Side-chain requirements of a nanobody directed at a phage major tail protein

A lone arginine stands out on one face of the phage major tail protein, as the only charged residue in a site made mostly of strands. That site is the target of the nanobody examined here. All structures and effects on binding described below come from a structure prediction model, and none from laboratory measurement.

Target sequence: MAEERSEITPATAIKVTPTSGTVEKGKTTTLTVSFEPESATDKTFRAVSADPSTGTIAVKDMVITVTGVKAGKVSIPVISGNGQFATVAEVTVTEAGAAG

Starting binder: AVQLQASGGGFVQPGGSLRLSCAASGFTIYDKAIGWFRQAPGKEREFVSAILVVLDFTYYADSVKGRFTISRDNSKNTVYLQMNSLRAEDTATYYCAATDLHGIRLGNAEDYKYWGQGTQVTVSS

Structure prediction before any mutation:
């Protein structure tokens, strides 16, 4: 008798891609969260900006959108919803028109 | 040099309390996972609790939830484990450990790079 159930495929890792990136102040870039194996049942996660004054984030589905606020580096730690796995991406925010 | 120093162990009666300290030097705890593990004689090392300081996130083994509280004092670069309602099965050597947040499993001792010496906790009548 299957009450509230689904086939359970445990995750073995959480990943964020890319693990480092850049974004201009005032612009956005994206990070993609994934689980290993890809068939993992629970794909919930949390992410935070370690320094929102340097860069903020918004999450939709498996995508983290990072908005550059102030030149500098900011870490975006990510933790699985069950708390068992963590990883981190680093984003470097550059000045607007950084090459000039 | 990276060092972790666990302290605060001792003898306590069942139902009693202890607070363990894990002082870090050579690195800041802010961007690390800091975990507590324990090992009783003849048993495998088991996960107790972890804190991810930058996430302000705490994680506990089911066997200690509601009884143990992990916390930090950034100004002292120290993590604490408050152990309440202690039971005989909590008797073990307690170790603190630290690692970077690059693709880690919080409850997996093999993922932790840095380990302190253990401190003994004995819960007995």
């Amino acid at each position: 008798m299957a009450e509230e159930r689904s086939e359970i495929t445990p995750a073995t890792a959480i990943k964020v891609t890319p693990t480092s990136g850049t974004v201009e102040k005032g612009k956005t870039t994206t990070l993609t969260v994934s689980f290993e194996p890809e068939s993992a049942t629970d794909k919930t996660f949390r992410a935070v900006s370690a320094d929102p004054s340097t860069g903020t984030i918004a999450v939709k589905d498996m995508v983290i959108t990072v908005t550059g606020v102030k030149a500098g580096k900011v870490s975006i730690p990510v933790i699985s919803g069950n708390g068992q796995f963590a990883t981190v991406a680093e984003v470097t925010v550059t000045e607007a028109g950084a090459a000039g | 040099a990276v060092q972790l120093q666990a302290s605060g162990g001792g003898f306590v009666q069942p139902g009693g309390s202890l607070r363990l300290s894990c002082a870090a030097s050579g690195f800041t705890i802010y961007d690390k996972a800091i975990g507590w593990f324990r090992q009783a004689p003849g048993k495998e090392r088991e996960f107790v609790s972890a804190i991810l300081v930058v996430l302000d996130f705490t994680y506990y083994a089911d066997s200690v939830k509601g009884r143990f509280t992990i916390s930090r004092d950034n100004s002292k670069n120290t993590v604490y484990l408050q152990m309440n309602s202690l039971r005989a099965e909590d008797t073990a050597t307690y170790y603190c450990a630290a690692t970077d947040l690059h693709g880690i499993r919080l409850g997996n001792a093999e993922d932790y790079k840095y380990w302190g010496q253990g401190t003994q906790v004995t819960v007995s009548s």

Residues are numbered sequentially along each chain, without an antibody numbering scheme. Initially, the binder's CDR3 lies along target residues Gln84 to Val88, joined to them by backbone hydrogen bonds. CDR2 covers the patch around target Ile79, and CDR1 reaches target Ala50. Each mutant is made from, and compared with, the working design, meaning the best so far.

1. Provided G103Q and R105F are present, the binder's hold on the target is predicted to loosen. In CDR3, Gly103 hydrogen-bonds through its backbone to target Ala86 and Thr87, while Arg105 rests against target Phe85. The mutant cannot be placed reliably. A side chain at position 103 may crowd the paired backbones, although either substitution could be responsible.

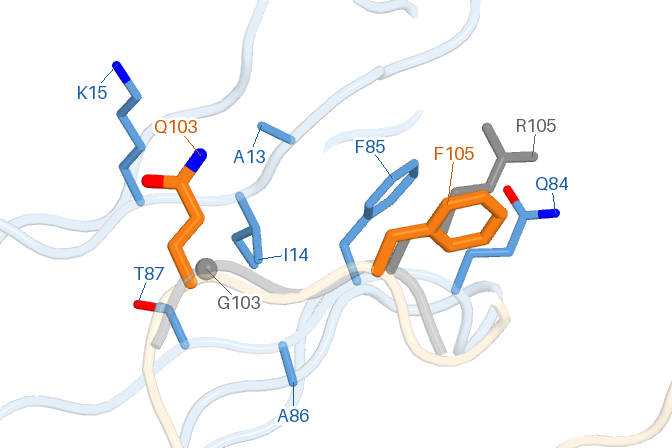
G103Q and R105F near target Gln84 to Thr87, with old side chains gray, new ones orange and target residues blue. Throughout, dashed lines are the polar contacts of just the one model drawn; the description keeps to bonds found in a majority of the models.

2. In this binder, L106I boosts predicted binding. The CDR3 isoleucine keeps leucine's backbone bond and packing with target Gln84 and also reaches target Ile79. This added nonpolar contact seems to outweigh the loss of a backbone bond between binder Leu101 and target Val88. The substitution is carried forward.

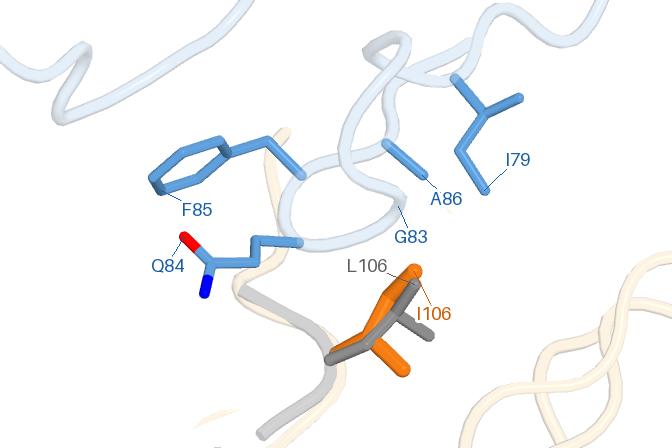
L106I beside target Ile79 and Gly83 to Ala86.

3. The mutant carrying F57L and L101F is expected to bind far more weakly than the working design. Binder Phe57 covers target Ile79 and Gly83, and binder Leu101 lies against target Val88, its backbone now bonded to target Thr87. With no dependable model of the mutant complex, the contacts cannot explain the loss.

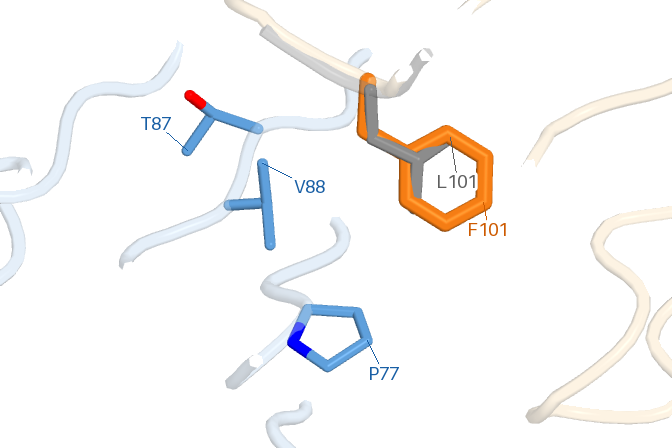
L101F beside target Pro77, Thr87 and Val88.

4. With H102R present, the binder's modelled hold stays about the same. Histidine in CDR3 packs against target Val88, whereas arginine only grazes target Ala86, Thr87 and Val88, suggesting that this packing is dispensable. The working design keeps histidine.

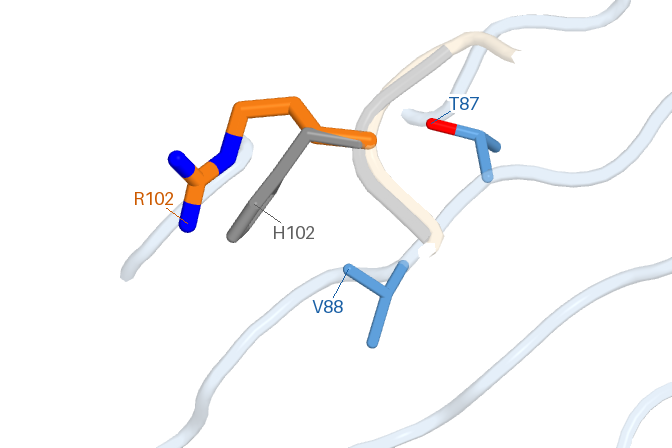
H102R beside target Thr87 and Val88.

5. In this binder, R105I and I106Y greatly reduce predicted binding. The original CDR3 pair contacts target Phe85, Ile79 and Gln84, but the mutant finds no convincing bound arrangement. Tyrosine may be too bulky here, though its effect cannot be separated from the removal of arginine.

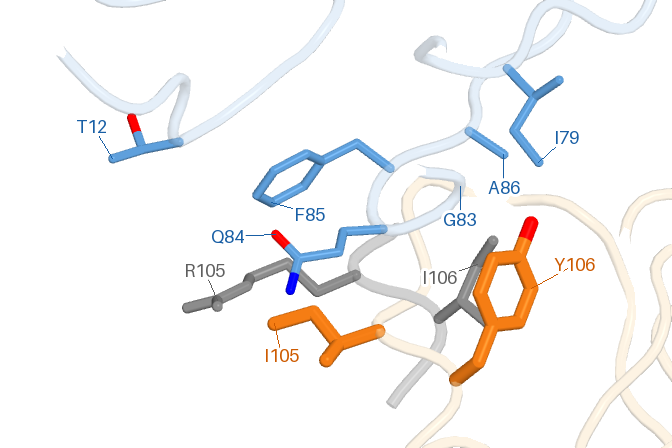
R105I and I106Y near target Ile79, Gln84 and Phe85.

6. Evaluated with F57E and R105K, the binder is predicted to bind more weakly than the working design. Binder Lys105 still lies on target Phe85, while binder Glu57 exchanges aromatic packing for a salt bridge with target Arg46. Hydrogen bonds from binder Tyr30, Leu55 and Tyr59 to target Ala50, Arg46 and Gln84, respectively, disappear. The charge pair apparently does not repay these losses.

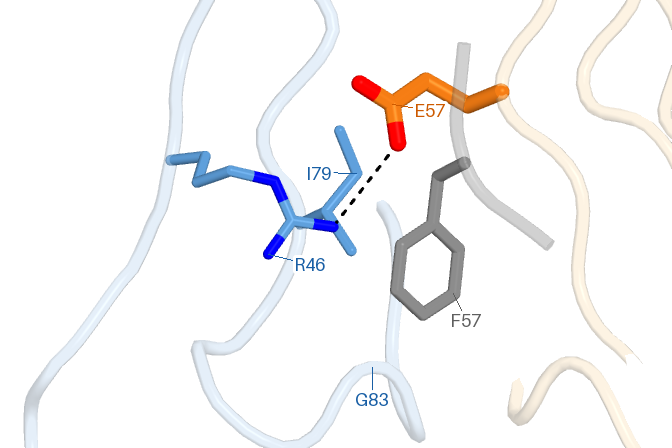
F57E beside target Arg46, Ile79 and Gly83.

7. Provided V53I and D100S are present, the binder's hold is expected to tighten. Neither position, in CDR2 and CDR3 respectively, touches the target consistently before or after, and binder Tyr59 loses its hydrogen bond to target Gln84. The contacts do not explain the gain, which might reflect loop shape. Both substitutions join the working design.

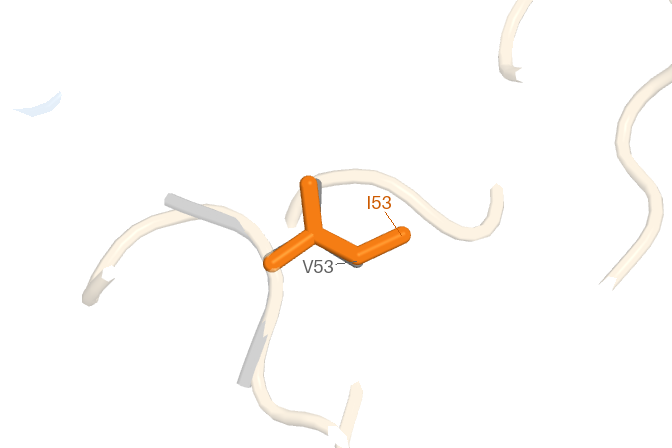
V53I, with no target residue near enough to draw.

8. In this binder, D56N and I104E sharply reduce computed binding. Asp56 in CDR2 only brushes target Arg46, whereas Ile104 in CDR3 both packs against target Ala86 and pairs with its backbone. The mutant's placement is uncertain. Burying a carboxylate against alanine is a plausible cost, but neither substitution is tested alone.

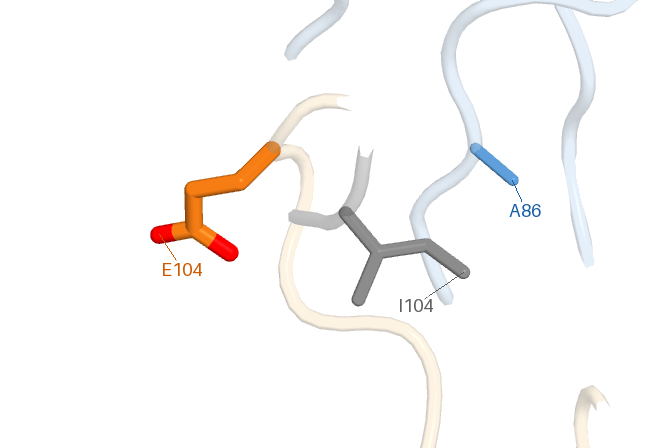
I104E beside target Ala86.

9. The mutant combining L101F and I106V is modelled as binding more weakly than the working design. Binder Phe101 spreads over target Pro77 and Ala86 to Val88 but lacks leucine's backbone bond to Thr87. The shorter binder Val106 retains target Gln84 and trades Ile79 for Phe85, while binder Tyr59 regains its hydrogen bond. Broader contact, it seems, need not mean a better fit.

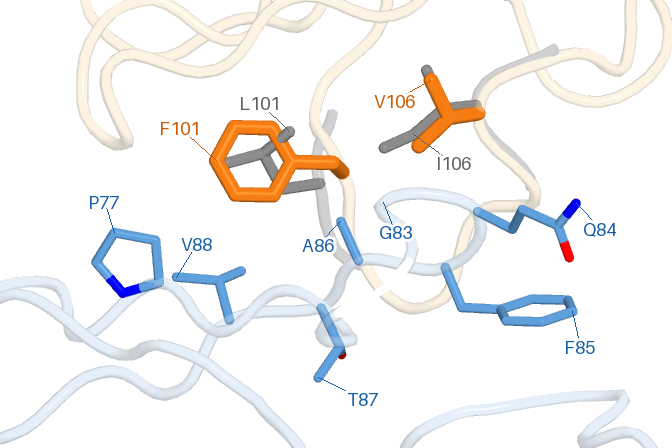
L101F and I106V along target Pro77 and Gly83 to Val88.

10. With L101S and G103V present, the predicted hold loosens greatly, and no trustworthy complex emerges. Serine removes the nonpolar bulk that meets target Val88, and valine adds a branched side chain where CDR3 bonds to target Ala86 and Thr87. Either could disturb the backbone pairing.

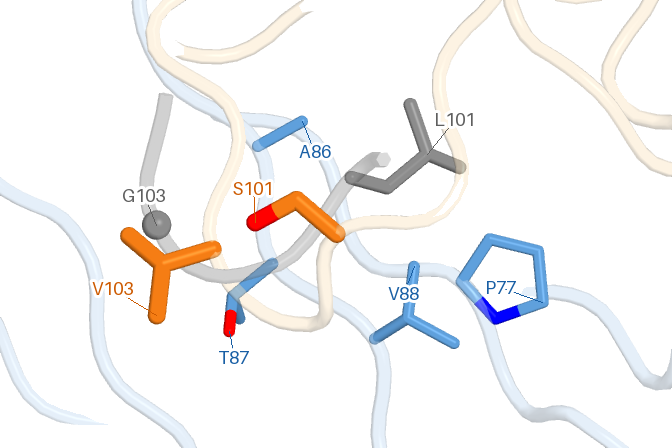
L101S and G103V near target Pro77 and Ala86 to Val88.

11. In this binder, L52I and L55E reduce predicted binding by a wide margin. In CDR2, Ile52 settles on target Ile79, which leucine only skims. Binder Glu55 gains a salt bridge to target Arg46 and keeps Val48 and Ile79, but loses Pro77. Binder Ile106 also shifts from target Ile79 to Phe85 and Ala86. Charge may be poorly tolerated on this nonpolar patch, even with arginine nearby.

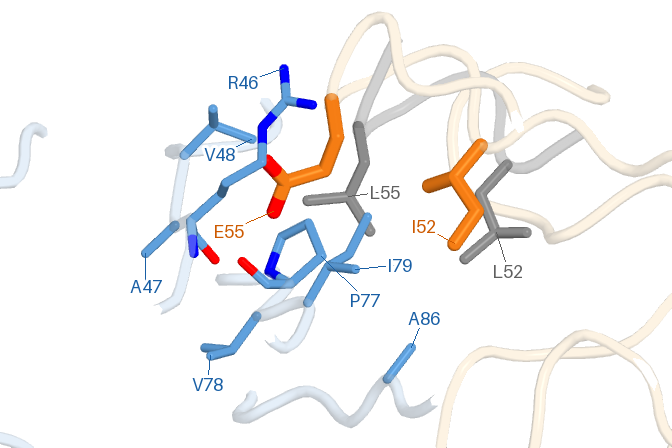
L52I and L55E near target Arg46, Val48, Pro77 and Ile79.

12. Evaluated with L101Y and H102W, the binder is expected to bind far more weakly than the working design. Binder Tyr101 preserves leucine's contacts and adds target Pro77, while binder Trp102 leaves target Val88 for Thr19. The adjacent large rings may strain CDR3, but the contacts hardly account for so large a loss.

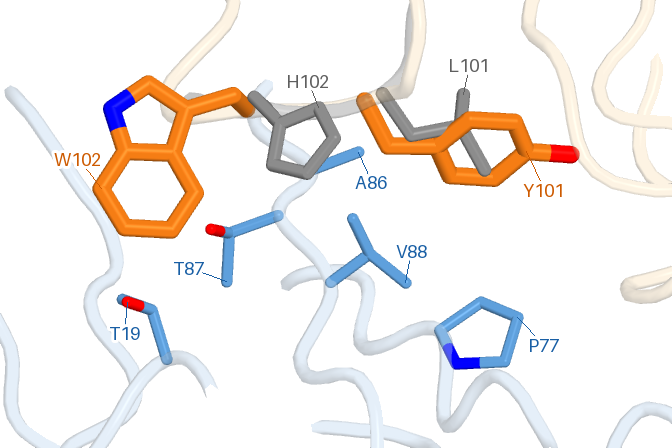
L101Y and H102W near target Thr19, Pro77 and Val88.

13. Provided Y30F and K32H are present, the computed hold is essentially unchanged. In CDR1, phenylalanine lacks the hydroxyl that bonds to the backbone of target Ala50 and makes only glancing contact, while position 32 has no stable partner in either form. That hydrogen bond appears inessential. The pair is not adopted.

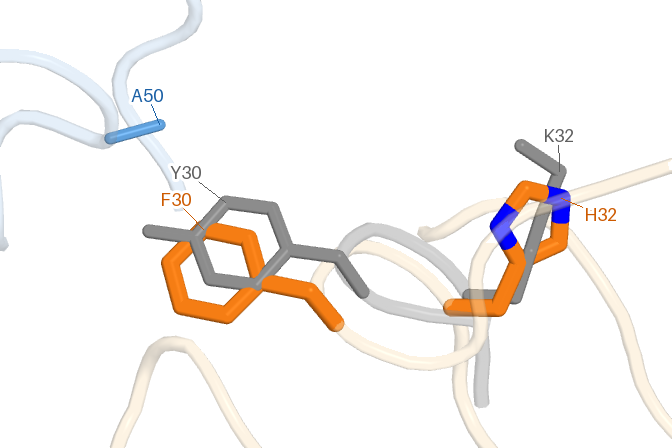
Y30F and K32H with target Ala50.

14. In this binder, the reversions S100D and I106L strongly reduce predicted binding. Binder position 100 still has no lasting contact, and Leu106 no longer reaches target Ile79. The backbone bond of binder Leu101 moves from target Thr87 back to Val88, and binder Tyr59 bonds to target Gln84 again. Only V53I remains, so it seems insufficient alone to sustain the earlier gains.

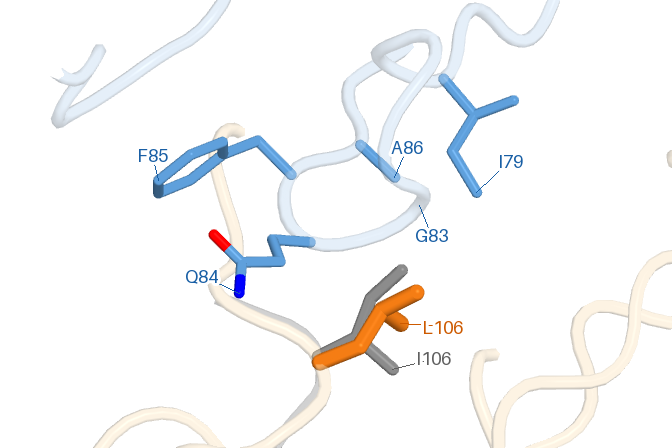
I106L beside target Ile79 and Gly83 to Ala86.

15. The mutant bearing Y30R and L101D is predicted to bind much more weakly than the working design. The original residues contact target Ala50 from CDR1 and target Thr87 and Val88 from CDR3, but their replacements cannot be located with confidence. Aspartate is probably a poor neighbour for valine, although the new arginine may also contribute.

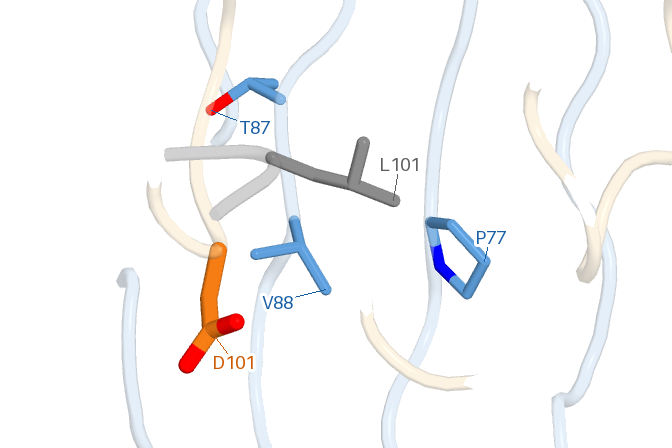
L101D, laid onto the earlier design's pose, beside target Pro77, Thr87 and Val88.

16. With L55T present, the binder's hold is expected to loosen greatly. This CDR2 leucine spans target Val48, Pro77 and Ile79 and makes a backbone hydrogen bond to Arg46. Threonine retains only target Ile79, with which binder Ile106 now loses contact. A small polar side chain appears unable to cover the patch.

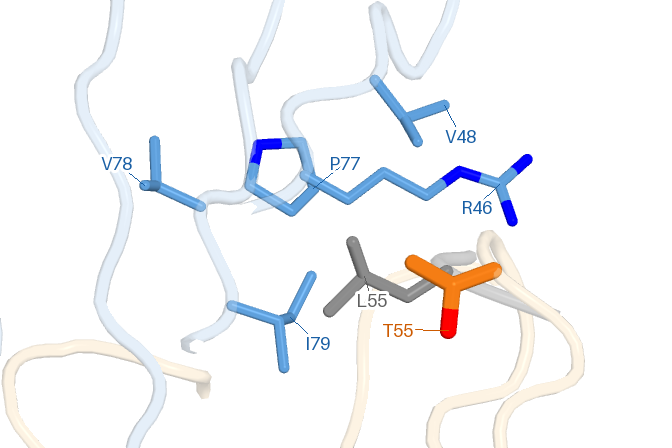
L55T beside target Arg46, Val48, Pro77 and Ile79.

17. In this binder, L55V reduces modelled binding. Valine keeps the packing with target Val48, Pro77 and Ile79, but the backbone bond to Arg46 is lost. The penalty is smaller than for the similarly sized threonine, suggesting that both nonpolar character and leucine's reach matter.

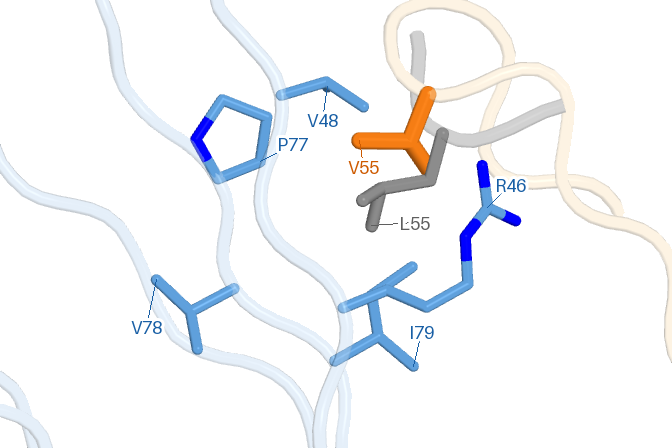
L55V beside target Arg46, Val48, Pro77 and Ile79.

18. Evaluated with Y30F and D111S, the binder is predicted to bind more strongly than the working design. Binder Phe30 again gives up the hydrogen bond to target Ala50, and CDR3 position 111 has no persistent contact before or after, leaving the gain unexplained. The neutral result of mutant 13 points tentatively to D111S, but does not isolate it. Both substitutions are kept.

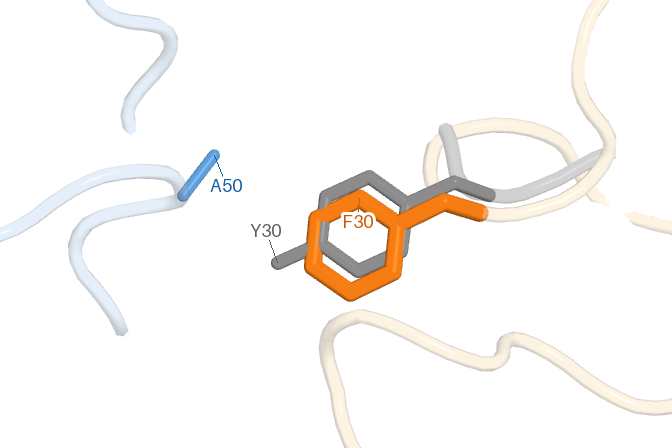
Y30F beside target Ala50.

19. Provided F57D and L101E are present, the predicted hold loosens severely. Carboxylates replace the side chains covering target Ile79, Gly83 and Val88, and the model yields no credible complex. Stripping water from charges at these nonpolar surfaces is a likely cost, though the share of each substitution is unknown.

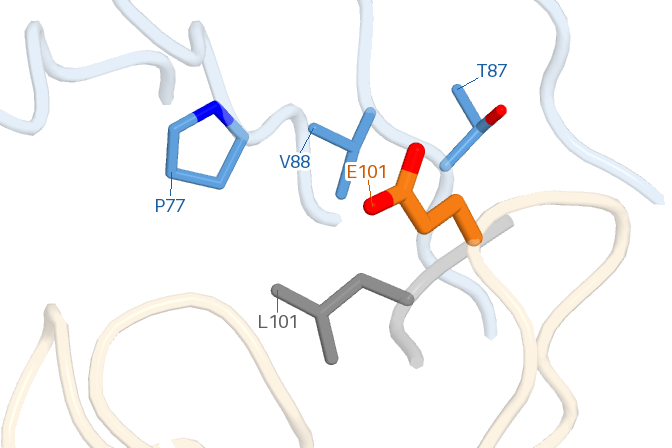
L101E beside target Pro77, Thr87 and Val88.

The best design overall is mutant 18, which carries Y30F, V53I, D100S, L106I and D111S. Its interface is modelled with confidence, and it is predicted to bind far better than the starting binder.

Final sequence: AVQLQASGGGFVQPGGSLRLSCAASGFTIFDKAIGWFRQAPGKEREFVSAILIVLDFTYYADSVKGRFTISRDNSKNTVYLQMNSLRAEDTATYYCAATSLHGIRIGNAESYKYWGQGTQVTVSS

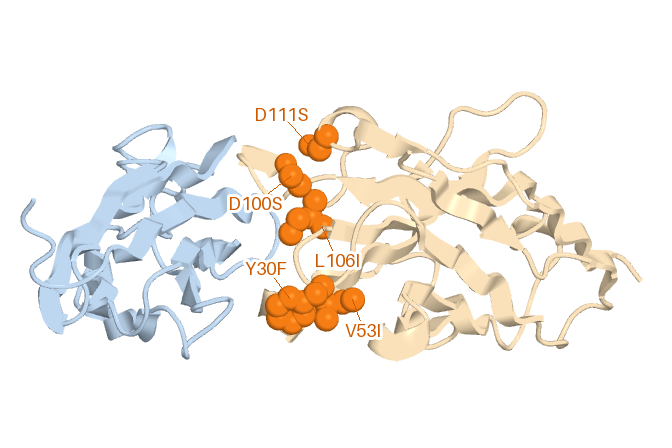
The final complex, with the target pale blue, the binder pale orange and side chains that differ from the start as orange spheres.

The predictions favor a binder whose CDR3 backbone pairs with target Gln84, Ala86 and Thr87, with glycine at position 103 and aliphatic side chains at 101, 104 and 106. Isoleucine is preferred at 106, probably because it reaches target Ile79. Binder Arg105 lays a long side chain on target Phe85, while position 102 accepts histidine or arginine. In CDR2, the nonpolar Val54, Leu55 and Phe57 together cover target Val48, Ala50, Pro77, Ile79 and Gly83. Serine in place of aspartate at binder positions 100 and 111 accompanies predicted gains without steady target contact.

The predictions disfavor shortening binder Leu55, especially to a polar residue. On the weaker evidence of paired substitutions, they also disfavor side chains at binder position 103, aromatic rings at 101 or 106, and acidic residues at 55, 57, 101 or 104, even where these form a salt bridge with the target's Arg46.